Student: The target is a transcription regulator from Haloarculaceae.

Target sequence: MSADVNFDDVSIVKSSKYREAVVRELAEGPATPSEIAEAVHEEIAHISRALNEMREDDLVELLVSEDRKKGRIYGLTDGGEKVQSYLSDR

Starting nanobody: QWQLVESGGGLVQAGGSLRLSCTASGFVLMINYHGWYRQTAGNEREWVAFISGAGKITYADSVKGRFTISRDNAKNTVYLQMNSLKPEDTAVYYCATKLYGSGSKLSWGQGTPVTVSS

Tutor: Every structure here, and every gain, loss or tie, is a computed estimate rather than a measurement.

Student: Numbering sequentially along each chain, what do Gly103Asn and Ser104Gly do in the binder's CDR3?

Tutor: Predicted affinity falls relative to the start. The Gly103 backbone originally hydrogen-bonds to target Asp78, while Ser104 only grazes target Glu61 and Thr77. The mutant cannot be placed reliably on the target. Glycine may allow a loop shape that asparagine disfavors, but either change could be responsible.

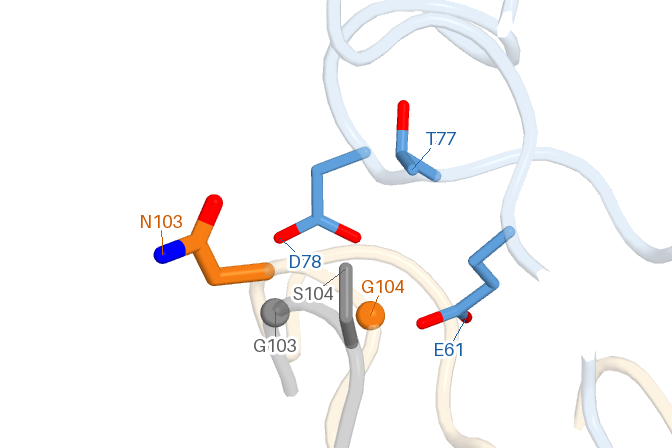
Gly103Asn and Ser104Gly, with old side chains gray, new ones orange, and target Glu61, Thr77 and Asp78 blue. Throughout, dashed lines are the polar contacts of just the one model drawn; the text goes by what most predictions agree on, which may be fewer bonds.

Student: What about Tyr33Phe in CDR1 with Lys56Arg in CDR2?

Tutor: This mutant comes out behind in the prediction. In the start, Tyr33 rests against target Pro30 and Leu63, and Lys56 forms a salt bridge with target Glu25 while lying along Glu28 and Gly29. The changes preserve the ring and the positive charge, yet yield no dependable bound structure, so the cause is unclear.

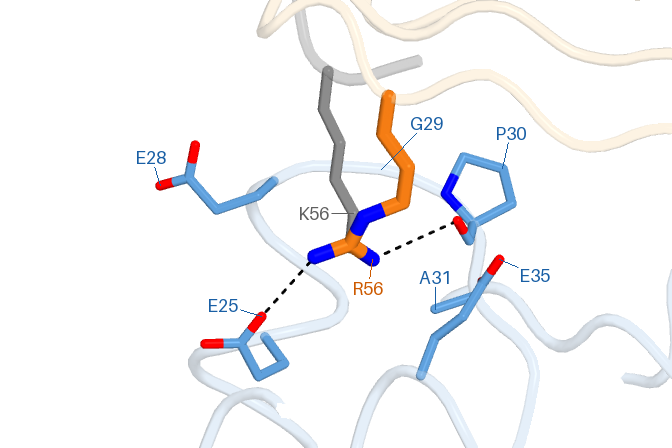
Lys56Arg with target Glu25, Glu28, Gly29 and Pro30.

Student: And Lys98Arg alone, in CDR3?

Tutor: It is computed to be unfavorable. Lys98 forms salt bridges with target Glu61 and Glu81 and hydrogen-bonds to the Leu76 backbone. Arginine's contacts are uncertain, but its broad, flat tip may fit poorly where lysine's compact one sits.

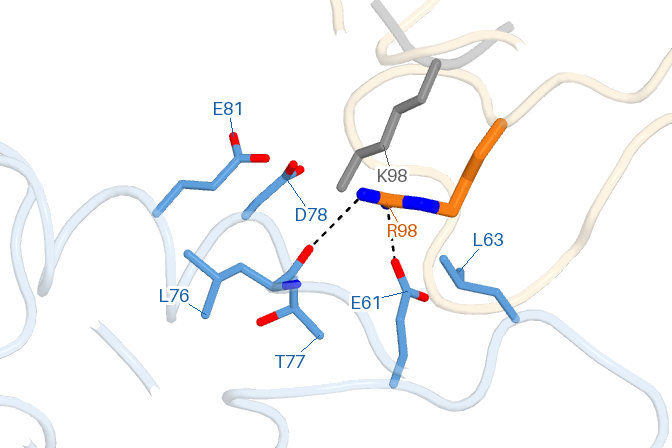
Lys98Arg with target Glu61, Leu76 and Glu81.

Student: How does Asn32Lys in CDR1 fare?

Tutor: Predicted affinity rises sharply, making this the best design so far. Asn32 hydrogen-bonds to target Glu81. Lysine lies against that glutamate, forms a salt bridge with it, and hydrogen-bonds to the target's Leu76 backbone, a bond that binder Lys98 gives up. The added reach and positive charge probably suit this acidic patch.

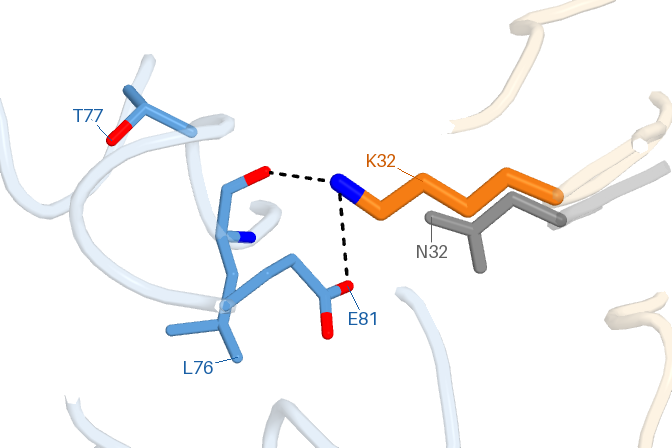
Asn32Lys with target Leu76, Thr77 and Glu81.

Student: Building on that, what do Leu29Asp and Met30Asn do in CDR1?

Tutor: The mutant comes out ahead in the prediction, and both changes are kept. Neither binder position holds a steady contact with the target before or after, so the contacts do not explain why this more polar pair helps.

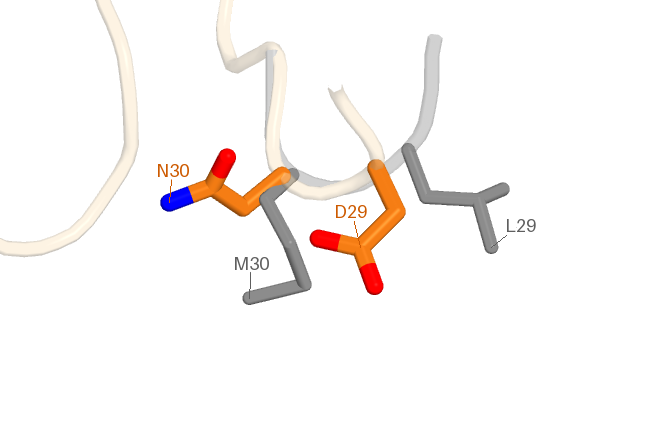
Leu29Asp and Met30Asn, with no target residue close enough to draw.

Student: What about Tyr33Ile together with Gly101Glu in CDR3?

Tutor: Predicted affinity falls. Isoleucine keeps tyrosine's contact with target Pro30 but not with Leu63, while binder position 101 retains its backbone hydrogen bond to target Asp78. Elsewhere, binder Glu44 trades its hydrogen bond to target Ser65 for packing, and binder Lys56 loses one to the target's Glu25 backbone. Reduced packing at 33 or a new negative charge near Asp78 could account for the result.

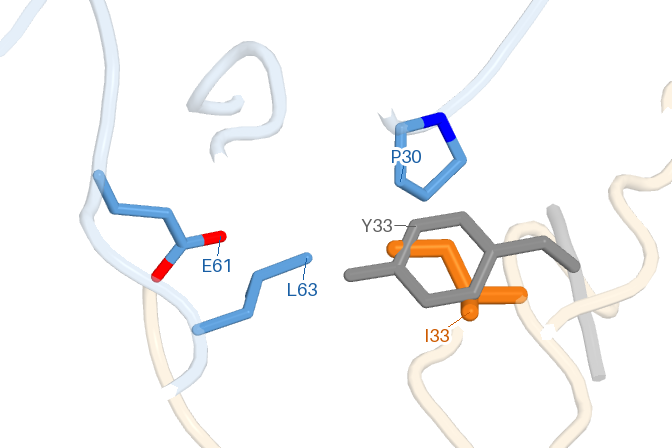
Tyr33Ile with target Pro30, Glu61 and Leu63.

Student: And Tyr33Arg with Gly101Asp?

Tutor: That pair is computed to be strongly unfavorable. No trustworthy complex emerges to show whether the contacts with target Pro30, Leu63 and Asp78 survive. A charge against a nonpolar patch could be costly, as could an acid beside another acid, but the two effects cannot be separated.

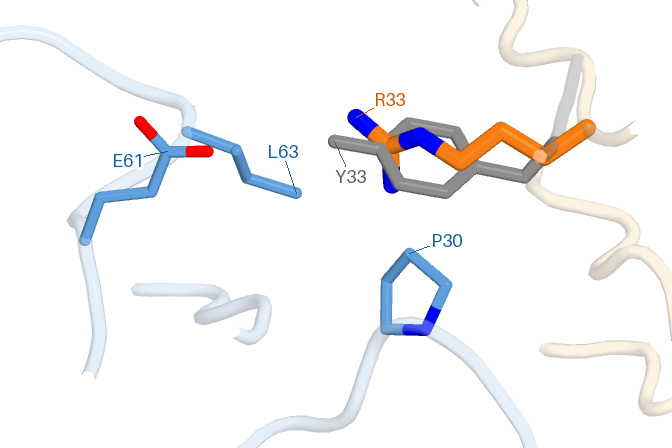
Tyr33Arg laid onto the earlier design's pose, with target Pro30, Glu61 and Leu63.

Student: What happens with Thr58Leu in CDR2?

Tutor: Predicted affinity falls steeply. In the best design so far, Thr58 hydrogen-bonds to the target's Pro30 backbone and nestles against Glu35. The mutant's placement is uncertain, but leucine is larger and has no hydroxyl, which suggests that this spot needs a small, polar side chain.

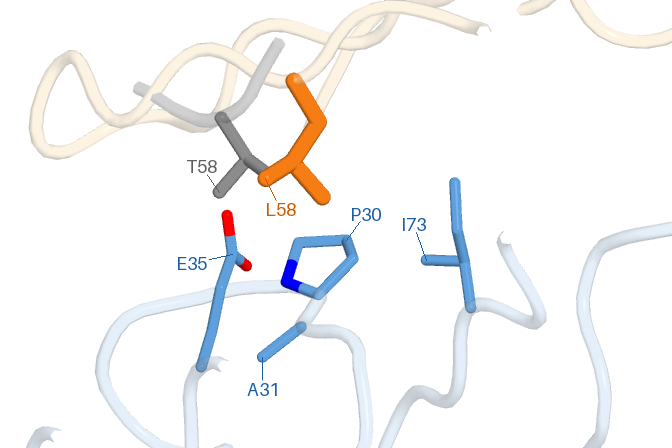
Thr58Leu with target Pro30, Ala31, Glu35 and Ile73.

Student: What does Tyr33Val do by itself?

Tutor: It comes out far behind in the prediction. Valine touches target Pro30 but no longer reaches Leu63. New hydrogen bonds, from the binder's Ser102 backbone to target Asp78 and from binder Ser104 to target Glu61, do not compensate. Here the loss belongs to position 33 alone, where a short, branched side chain seems a poor substitute for tyrosine's long, hydroxyl-tipped ring.

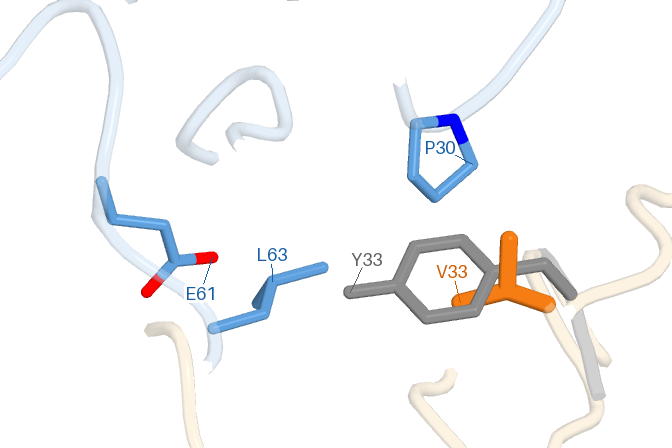
Tyr33Val with target Pro30, Glu61 and Leu63.

Student: How about Ala54Lys in CDR2?

Tutor: This change is computed to be favorable and is carried forward. Alanine only brushes target Glu28, whereas lysine lies against it and hydrogen-bonds to the target's Ala27 backbone. Greater reach probably helps, and positive charge may suit the acidic surroundings, although no salt bridge appears. Binder Lys56 meanwhile loses its hydrogen bond to the target's Glu25 backbone.

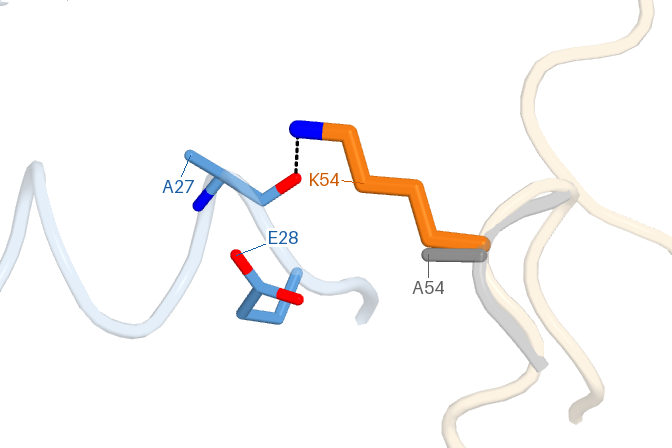
Ala54Lys with target Ala27 and Glu28.

Student: What follows from Phe50Leu in CDR2 with Gly103Arg in CDR3?

Tutor: Predicted affinity falls. Phe50 spans target Pro30, Leu63 and Ile73, but leucine reaches only Pro30. Arg103 loses glycine's backbone bond to target Asp78 and finds no lasting partner. The binder's framework contacts shift too. Trp47 leaves target Val64, and the hydrogen bonds from Trp47 to target Gly71 and from Glu44 to target Ser65 give way to packing, while the Glu44 backbone gains a bond to target Arg68. Either the thinner nonpolar contact or the lost loop bond could matter.

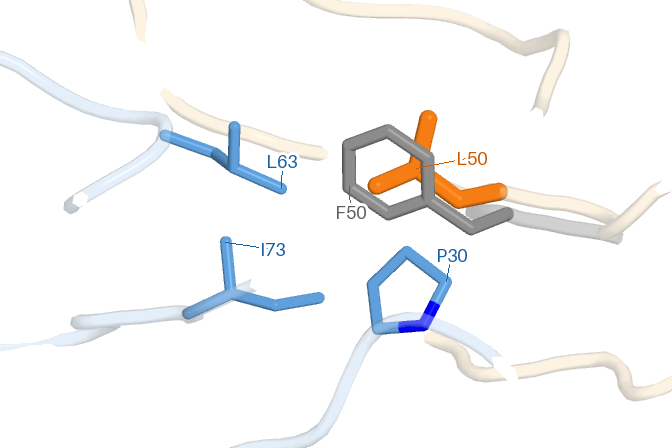
Phe50Leu with target Pro30, Leu63 and Ile73.

Student: And His34Thr in CDR1?

Tutor: Predicted affinity is essentially unchanged, consistent with neither side chain engaging the target steadily. The best design so far keeps its histidine.

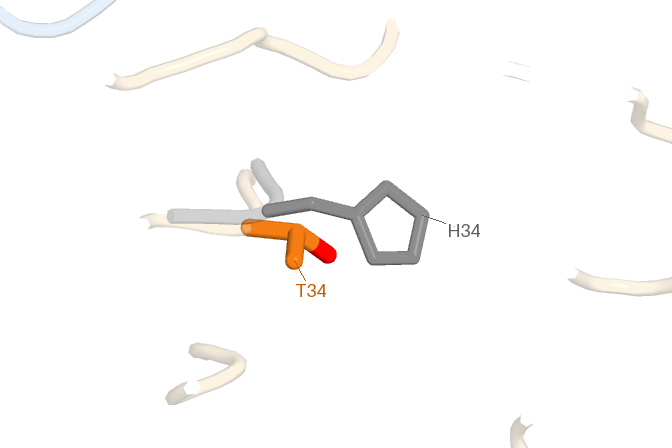
His34Thr, with no target residue near enough to show.

Student: What does Lys56Leu do in CDR2?

Tutor: The mutant comes out far behind in the prediction. Lys56 now lies along target Glu28 and Gly29 and hydrogen-bonds to the Pro30 backbone. With leucine, no convincing binding arrangement emerges. Its side chain can neither donate that bond nor complement the nearby acids, which plausibly explains the loss.

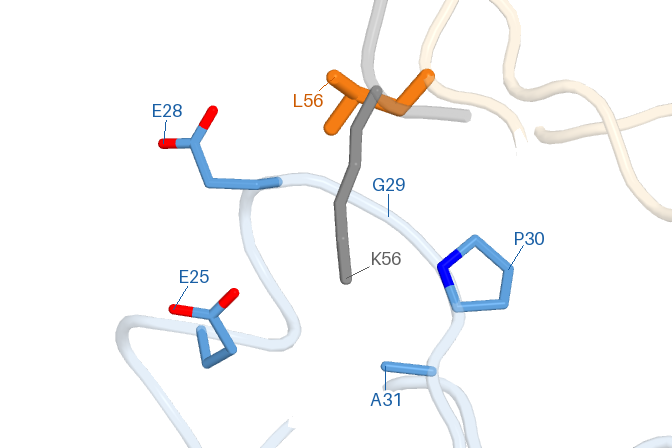
Lys56Leu with target Glu25, Glu28, Gly29 and Pro30.

Student: What about Gly53Asp in CDR2 with Ser104Lys in CDR3?

Tutor: Predicted affinity rises, and both changes stay. Where Ser104 only skims target Glu61, lysine presses against it and forms a salt bridge with target Asp58. Binder position 53 has no steady target contact either way, so Lys104 is the likelier contributor, though no mutant isolates it. Binder Tyr33 also loses touch with target Leu63, suggesting that this contact is not the whole of tyrosine's value.

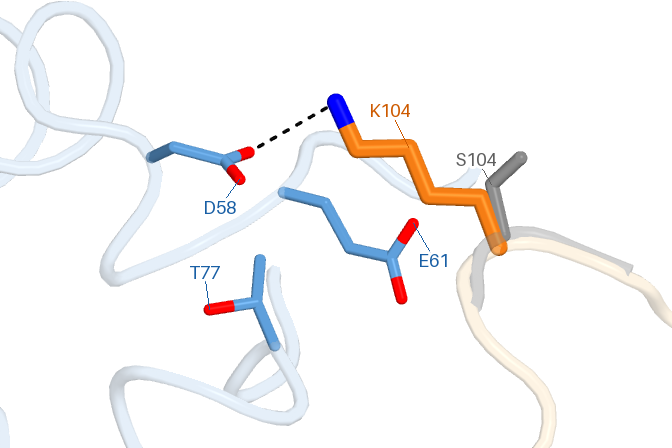
Ser104Lys with target Asp58, Glu61 and Thr77.

Student: How do Ser52Arg and Thr58Arg fare together in CDR2?

Tutor: They are computed to be highly unfavorable. Ser52 hydrogen-bonds to the target's Glu28 backbone. Thr58 now bonds to target Glu35 and the Pro30 backbone, fitting against Glu35 and Ile73. The mutant has no reliable placement, but arginines may simply be too large for these close contacts, even though their charge complements the surface.

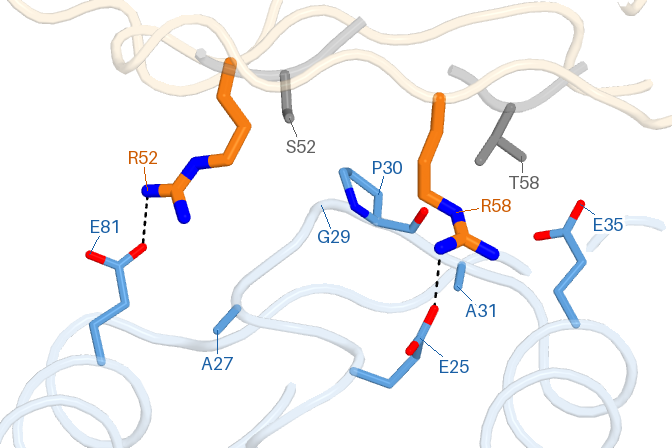
Ser52Arg and Thr58Arg with target residues including Glu25, Ala27, Pro30 and Glu35.

Student: And Tyr33Val with Ser52Tyr?

Tutor: Predicted affinity falls a long way. The changes remove the ring resting on target Pro30 and the small side chain bonded to the target's Glu28 backbone, and the new contacts cannot be assigned. Tyrosine may crowd position 52, but Tyr33Val is already very costly alone, so Ser52Tyr's share is unknown.

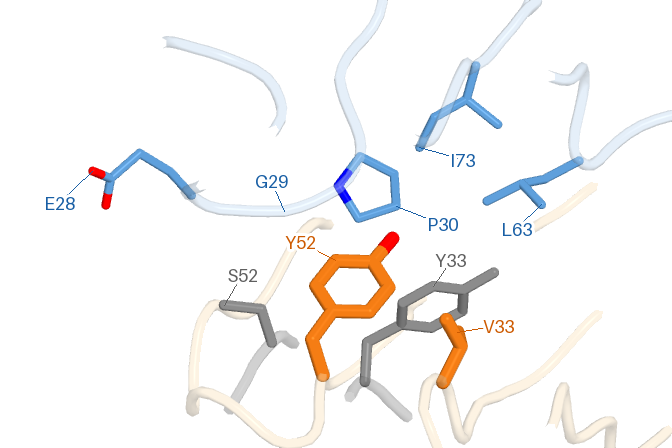
Ser52Tyr and Tyr33Val with target Glu28, Gly29, Pro30, Leu63 and Ile73.

Student: Which design is best overall?

Tutor: The one carrying Leu29Asp, Met30Asn, Asn32Lys, Gly53Asp, Ala54Lys and Ser104Lys. It comes out far ahead of the start in the prediction, with a confidently modelled interface.

Final nanobody: QWQLVESGGGLVQAGGSLRLSCTASGFVDNIKYHGWYRQTAGNEREWVAFISDKGKITYADSVKGRFTISRDNAKNTVYLQMNSLKPEDTAVYYCATKLYGSGKKLSWGQGTPVTVSS

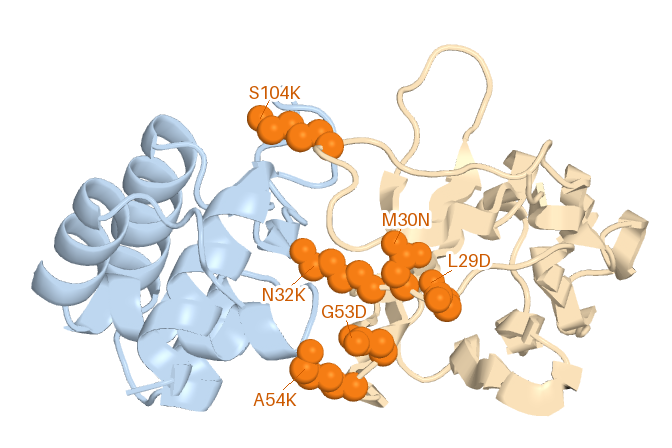
The whole final complex, with the target pale blue, the binder pale orange, and side chains that differ from the start as orange spheres.

Student: So what does this target want from a binder?

Tutor: The predictions favor lysines that reach its acidic surface. The clearest cases are binder Lys32 at target Glu81, Lys54 and Lys56 beside target Glu28, and Lys98 at target Glu61. Lys104 at target Asp58 probably helps too.

They also favor aromatic rings on the nonpolar patch, with binder Tyr33 on target Pro30 and, on less direct evidence, Phe50 across target Pro30, Leu63 and Ile73. The framework adds modelled contacts that no mutant tests directly: Trp47 against target Thr32, Val64 and Ile73, Tyr37 bonded to the target's Leu63 backbone, and Glu46 paired with target Arg68. Small residues appear to suit the close hydrogen bonds, with hydroxyls at binder positions 52 and 58, and glycines at 101 and 103 whose backbones meet target Asp78.

The predictions argue against valine at binder position 33, leucine at 56 or 58, and arginine in place of Lys98. Every mutant that introduces arginine comes out behind, though most carry another change as well. Positive charge seems to raise predicted affinity only where the side chain carrying it also fits.